# Designing a minibinder against a glutaredoxin

The target is a glutaredoxin from Desulfobotulus, one of a family of small proteins that carry out thiol–disulfide exchange.

Target sequence: MKGTDQNKSDQNKSDTVTLYSLSTCSHCKSTKQLLNECSVAYSFTDVDMLDQEERALILKELRELNPRCSFPTIVINDRVIVGFRENEIREALGL

Starting binder, 83 residues: GLQEAMDKAVDEFVEKIKSTDDLEIEFEYKESFFEVVREMGIEDALQLFAKLKERVDKSGDPRLLHIYKQLFMRWKIIYEAQN

A model of the two together, with the target as the first chain:
Amino acid sequence: MKGTDQNKSDQNKSDTVTLYSLSTCSHCKSTKQLLNECSVAYSFTDVDMLDQEERALILKELRELNPRCSFPTIVINDRVIVGFRENEIREALGL
Amino acid sequence: GLQEAMDKAVDEFVEKIKSTDDLEIEFEYKESFFEVVREMGIEDALQLFAKLKERVDKSGDPRLLHIYKQLFMRWKIIYEAQN
Repeated sequence: MKGTDQNKSDQNKSDTVTLYSLSTCSHCKSTKQLLNECSVAYSFTDVDMLDQEERALILKELRELNPRCSFPTIVINDRVIVGFRENEIREALGL
Repeated sequence: GLQEAMDKAVDEFVEKIKSTDDLEIEFEYKESFFEVVREMGIEDALQLFAKLKERVDKSGDPRLLHIYKQLFMRWKIIYEAQN
């Protein structure tokens, strides 16, 4: 189990990919599907599933990246992509 | 008045969503609608969402229902963070 999962994660080892999402958001689901299909390691936060205190901290962070506080917001290294923009996401990942 | 403007905004939003299958265009329509809500006080925003919910419920359209839920949840969490 360990070696197989680690090998898949190594496909984008130089990239840090973070996704701000809502659990019921279809465009957020599309983003996750694209990242999974391309074997991209990423972390995500379903902001609507956090408790109130943790959600407030995450929204403060998100507002600095994306003042609209829209979902999804995808951060690839230092590049912020707002909305499910497949071509832009692929470009940022070198795909 | 205000009620007529809200009804018009909601009706236009619903028609715009129905007019497209393109995810980027849908996103922009949702953003445009949200900018209207963002400028409202809490009571007006709740009325606008109630008017939208009424259209969504009458439509029976699961796509419109999902869009409504996303917009309302987003508004609630942003409002909560500001207050």

The target's site includes the region around C25 and H27, the loop from P67 to F71, the stretch from V82 to E86, and helical residues such as D48 and R55. The binder meets it with helices 2 and 4. All structures and outcomes here come from computation, not from an assay. Each step changes the best design so far, called the reference.

## Helix 4 and the neighboring phenylalanine

We begin with M73H. The binder's M73 rests against the target's D48. Relative to the reference, this change is likely detrimental to binding. The variant has no reliably predicted pose, so contacts cannot tell us why.

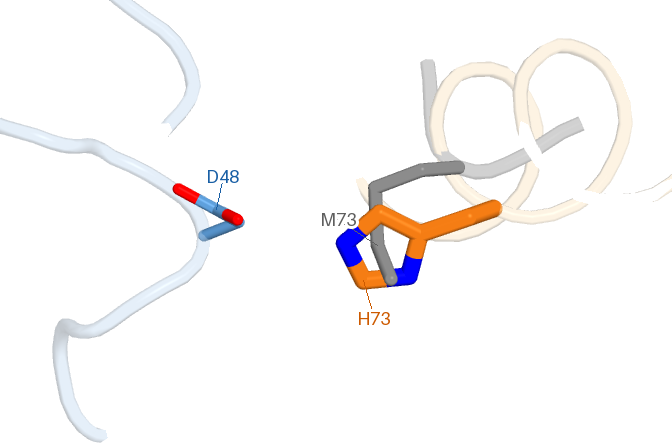
M73H beside target D48, with the old side chain gray, the new one orange and target residues blue. Only one of the repeated predictions is pictured each time, with dashes for its possible hydrogen bonds; the text goes by what most predictions agree on, which may be fewer bonds.

Next comes F27L+I78W. Binder F27 lies against target S70, V82 and G83, and binder I78 against target C69. The modeled complex suggests that the pair loosens binding, and the binder's placement becomes uncertain. Leucine may underfill one space, or tryptophan may crowd the other.

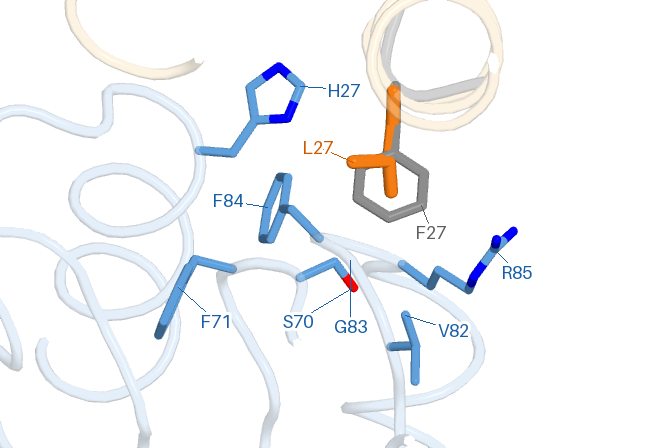
F27L, overlaid on the earlier pose, near target S70, V82 and G83.

Q70E alters a binder glutamine that touches target C25. This binder is predicted to bind more strongly than the reference. E70 keeps that contact and adds a hydrogen bond to the backbone of target S26. A carboxylate is a good acceptor for backbone NH groups, which plausibly explains the gain. Q70E is carried forward.

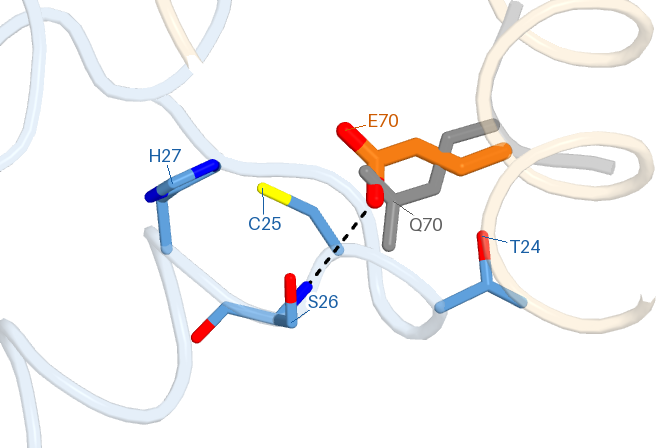
Q70E beside target C25 and S26.

## The target's arginines and the C25 region

In E31H+E35D, binder E31 starts with a salt bridge to target R68, which binder E35 only grazes. Judged against the reference, the variant's predicted hold is far looser. No dependable pose emerges. Removing one negative charge and shortening the reach of another may leave R68 poorly matched.

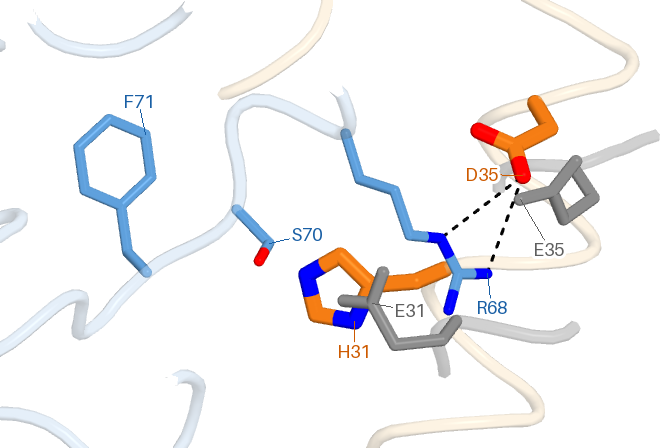
E31H+E35D near target R68, S70 and F71.

Now take L23I+E28D. Binder L23 sits against target H27 and F84, and binder E28 forms a salt bridge with target R85. I'd call this pair a big winner for predicted binding. Both new residues keep those partners, while binder E24 gains contact with R85 and binder K30 leaves H27. Helix 2 may sit better, but such similar contacts hardly explain so large a gain, and neither change can claim it alone. Both enter the reference.

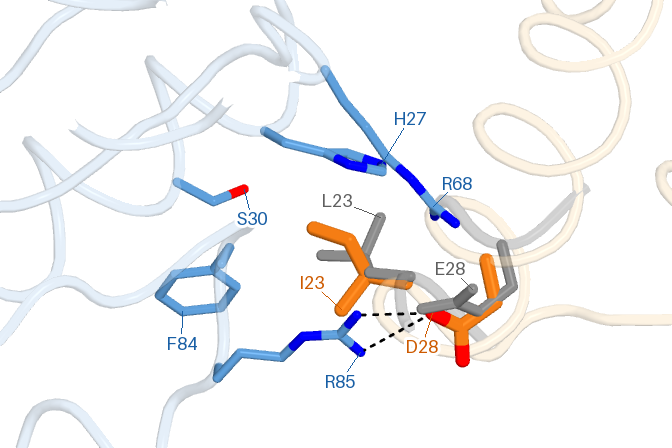
L23I+E28D with target H27, F84 and R85.

E70R+I78F replaces the binder glutamate at target C25 and S26, along with the isoleucine at target C69. Think of it as a major downgrade to modeled binding. The model cannot place this variant with confidence. Arginine cannot accept a backbone hydrogen bond as glutamate does, and phenylalanine may be too bulky.

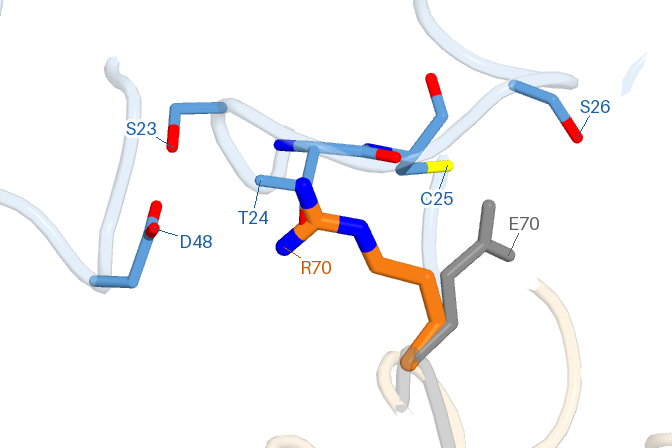
E70R, overlaid on the earlier pose, near target T24, C25 and S26.

E70R+Q82M makes the same charge reversal and also replaces binder Q82, which just brushes target R63. This pair is likely very detrimental relative to the reference. Again the pose is unresolved. E70R is common to both steps and is the natural suspect, although it is never tested alone.

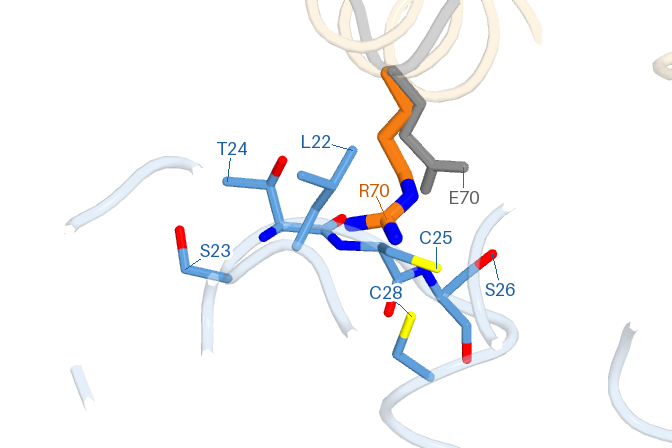
E70R, superimposed on the earlier pose, with target L22, C25 and S26.

D28Q+E31F changes the binder aspartate paired with target R85 and a glutamate now only lightly touching target R68 and S70. The model suggests that this loosens binding greatly, and it offers no trustworthy pose. Losing two acids that face an arginine-bearing surface is a plausible cause.

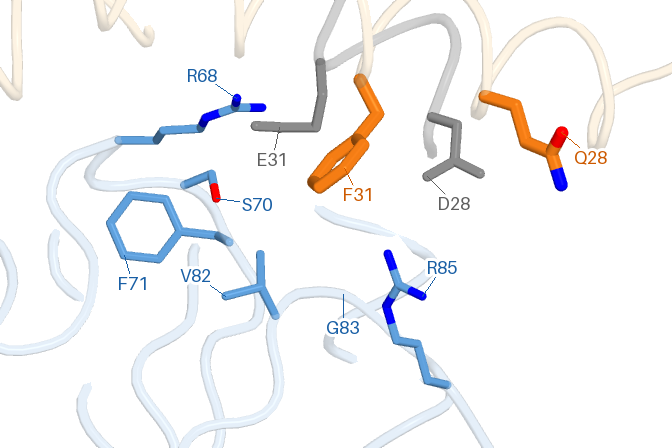
D28Q+E31F near target R68, S70 and R85.

## Around the target's H27, D48 and R68

Consider I23E+M73H. Binder I23 contacts target H27 and F84, and binder M73 contacts target D48. The variant is predicted to bind more strongly than the reference. E23 keeps both neighbors and adds hydrogen bonds to target H27 and S30. H73 hydrogen-bonds to D48 and touches target T24.

Helix 2 also trades contacts. Binder K30 and E31 gain hydrogen bonds to target H27 and S70, respectively, while binder E24 loses a salt bridge to R85 and binder E26 its hydrogen bond to H27. The gain may come from giving polar target residues polar partners. Since M73H alone scored against the starting design as a loss, its effect may depend on the surrounding residues. Both changes are kept.

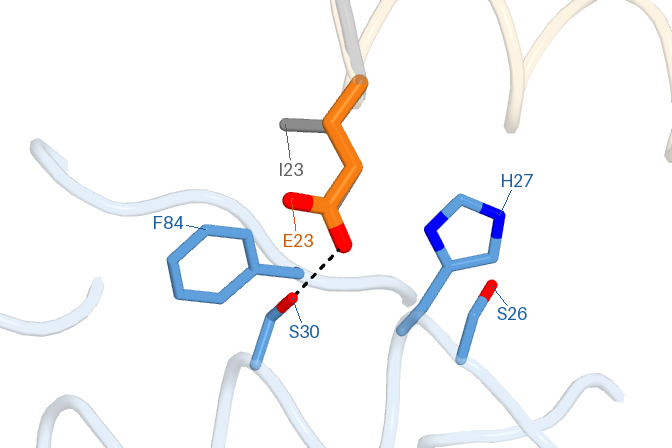
I23E beside target H27, S30 and F84.

F34Y adds a hydroxyl to a binder residue with no consistent target contact. Its predicted hold is neither firmer nor looser than that of the reference. Y34 skims target R68, while binder E35 loses contact with it. The position seems peripheral, and the reference stays.

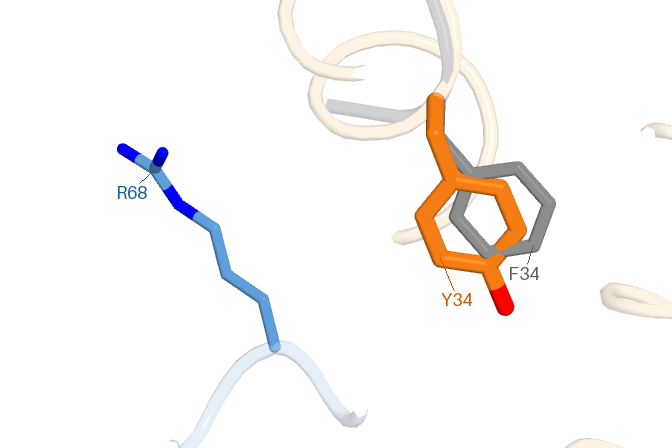
F34Y near target R68.

In E23I+R74M, binder E23 starts with its hydrogen bonds to target H27 and S30. Binder R74 lies against target L22 and F71 and hydrogen-bonds to the backbone of R68 and C69. I'd call the pair a loser for predicted binding. I23 and M74 preserve the packing but none of those bonds, which may account for the loss. Binder E70 also leaves target C25, while binder A81 reaches target L59.

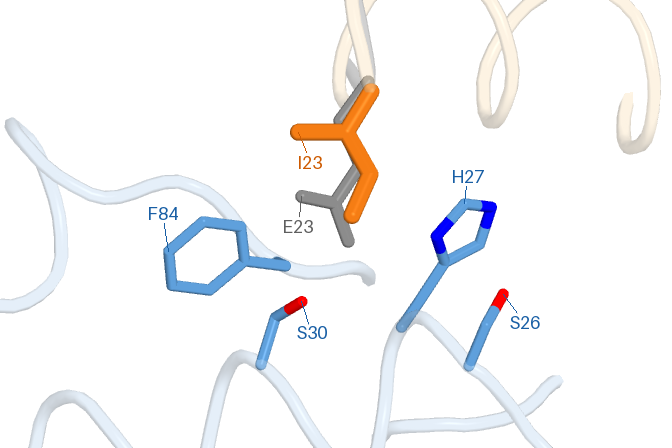
E23I with target S26, H27, S30 and F84.

E23I+H66R replaces that same glutamate and binder H66, which makes only glancing contact with target T24 and S26. Think of this as roughly neutral for modeled binding. I23 still touches target H27 and F84, and R66 finds no lasting partner. Binder E70 and R74 lose their contacts with target C25 and L22, respectively. The contacts do not explain why these losses are tolerated. The reference is unchanged.

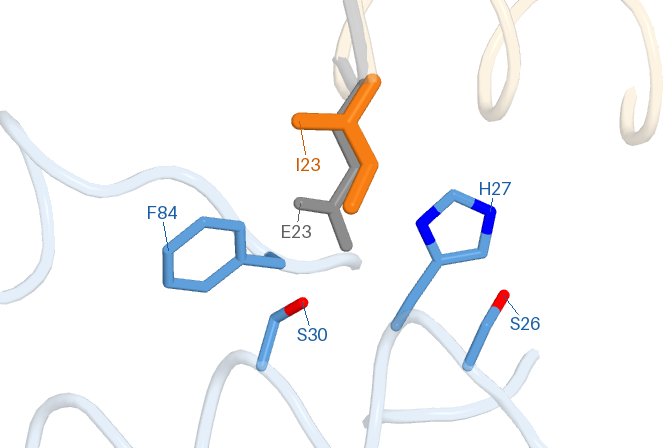
E23I near target H27, S30 and F84.

R38S shortens a binder arginine that leans on target R68. Relative to the reference, it is likely neutral for binding. S38 makes no regular contact, and binder E35 also loses touch with R68. Packing between two positive side chains may be worth little. The change is not kept.

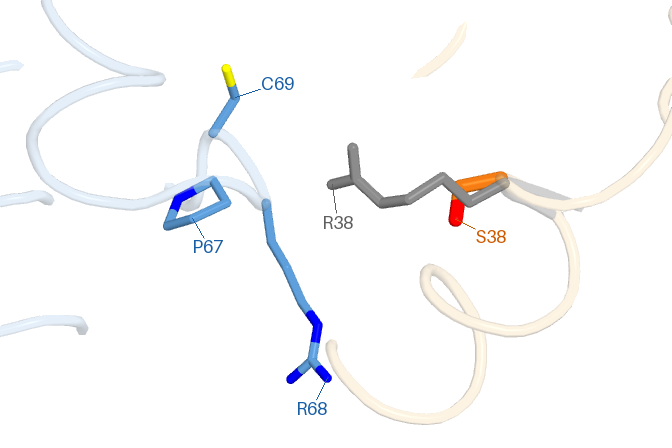
R38S beside target P67, R68 and C69.

## Along helices 2 and 4

E23I+Q82L replaces the binder glutamate bonded to target H27 and S30 and the glutamine resting on target R63. The modeled complex suggests looser binding than for the reference. L82 still meets R63, but I23 offers only packing, and binder E31 loses its hydrogen bond to target S70. The missing polar contacts are a plausible cause.

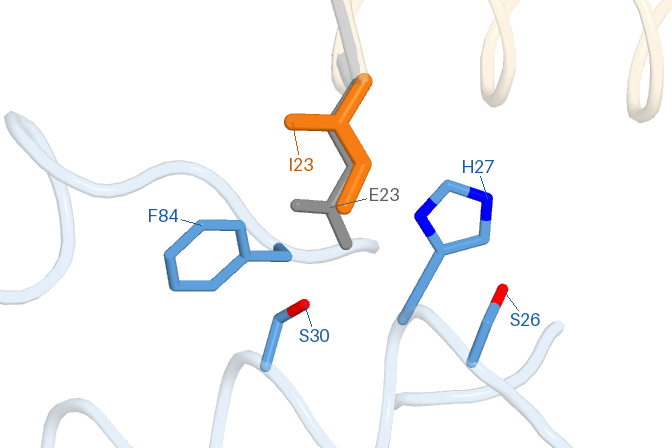
E23I facing target H27, S30 and F84.

Next is E24W+E31Q. Binder E24 lies along target F84 and R85 and hydrogen-bonds to the backbone of E86, while binder E31 bonds to target S70. This binder is predicted to bind far more weakly than the reference. Its position on the target is uncertain. Two negative charges are gone, and tryptophan's bulk may add a clash.

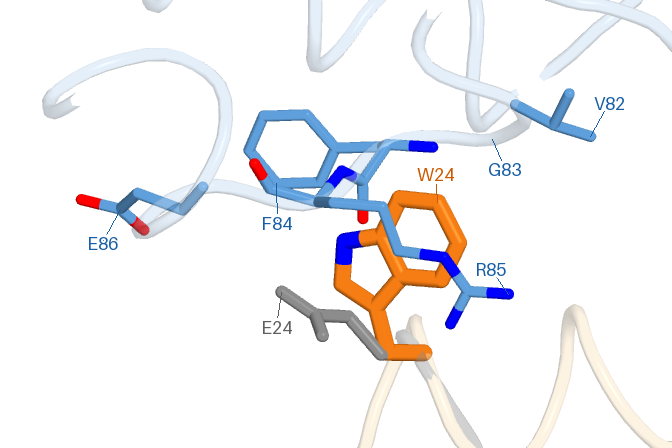
E24W, overlaid on the earlier pose, by target F84, R85 and E86.

E31Q+E70N turns two binder acids into amides, one bonded to target S70 and the other to the backbone of target S26. Against the reference, the computed hold is much looser, with no convincing pose. Amides can still form hydrogen bonds, so charge, or the reach lost with asparagine, may matter.

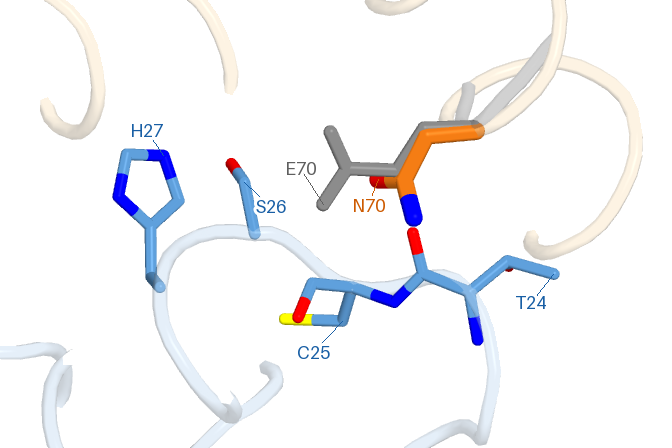
E70N, superimposed on the earlier pose, near target C25, S26 and H27.

E23I alone replaces the binder glutamate that bonds to target H27 and S30 and touches F84. I'd call it a loser for predicted binding. I23 keeps the packing without the hydrogen bonds. Binder K30 and E31 also lose their bonds, and H73 its packing on target D48, although binder E26 regains a bond to H27. This isolated change supports glutamate here, perhaps as part of a polar network. The neutral E23I+H66R result cautions that the preference depends on context.

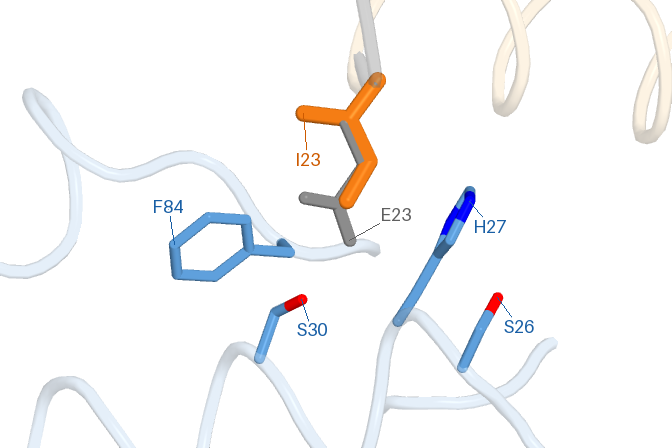
E23I next to target S26, H27, S30 and F84.

## What the target wants

The best design is the reference established by I23E+M73H. It differs from the start by L23E+E28D+Q70E+M73H, and is predicted to bind far better, with a confidently modeled interface.

Final binder: GLQEAMDKAVDEFVEKIKSTDDEEIEFDYKESFFEVVREMGIEDALQLFAKLKERVDKSGDPRLLHIYKELFHRWKIIYEAQN

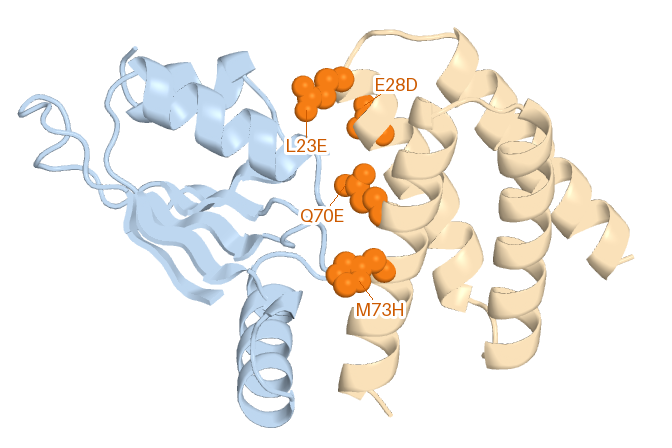
The final complex, with the target pale blue, the binder pale orange and side chains that differ from the start as orange spheres.

The predictions favor acidic side chains on the binder. The clearest cases, each backed by a single change, are E70 at the backbone of target S26 and E23 at target H27 and S30. Paired changes also favor keeping binder E24 and D28 near target R85, and binder E31 at target S70. Every variant that replaces E31 or E70 is predicted to be far weaker, though each carries a second change.

With less certainty, the predictions favor binder F27 against target V82 and G83, I78 against target C69, and R74 donating hydrogen bonds to the backbone of target R68 and C69. Binder H73 can pair with target D48, but its gain appears only alongside E23. Binder positions 34 and 38 tolerate the changes tried.

On this computed evidence, avoid neutralizing or reversing the acids, placing large aromatics at binder positions 24, 31 or 78, and trading hydrogen bonds for packing alone.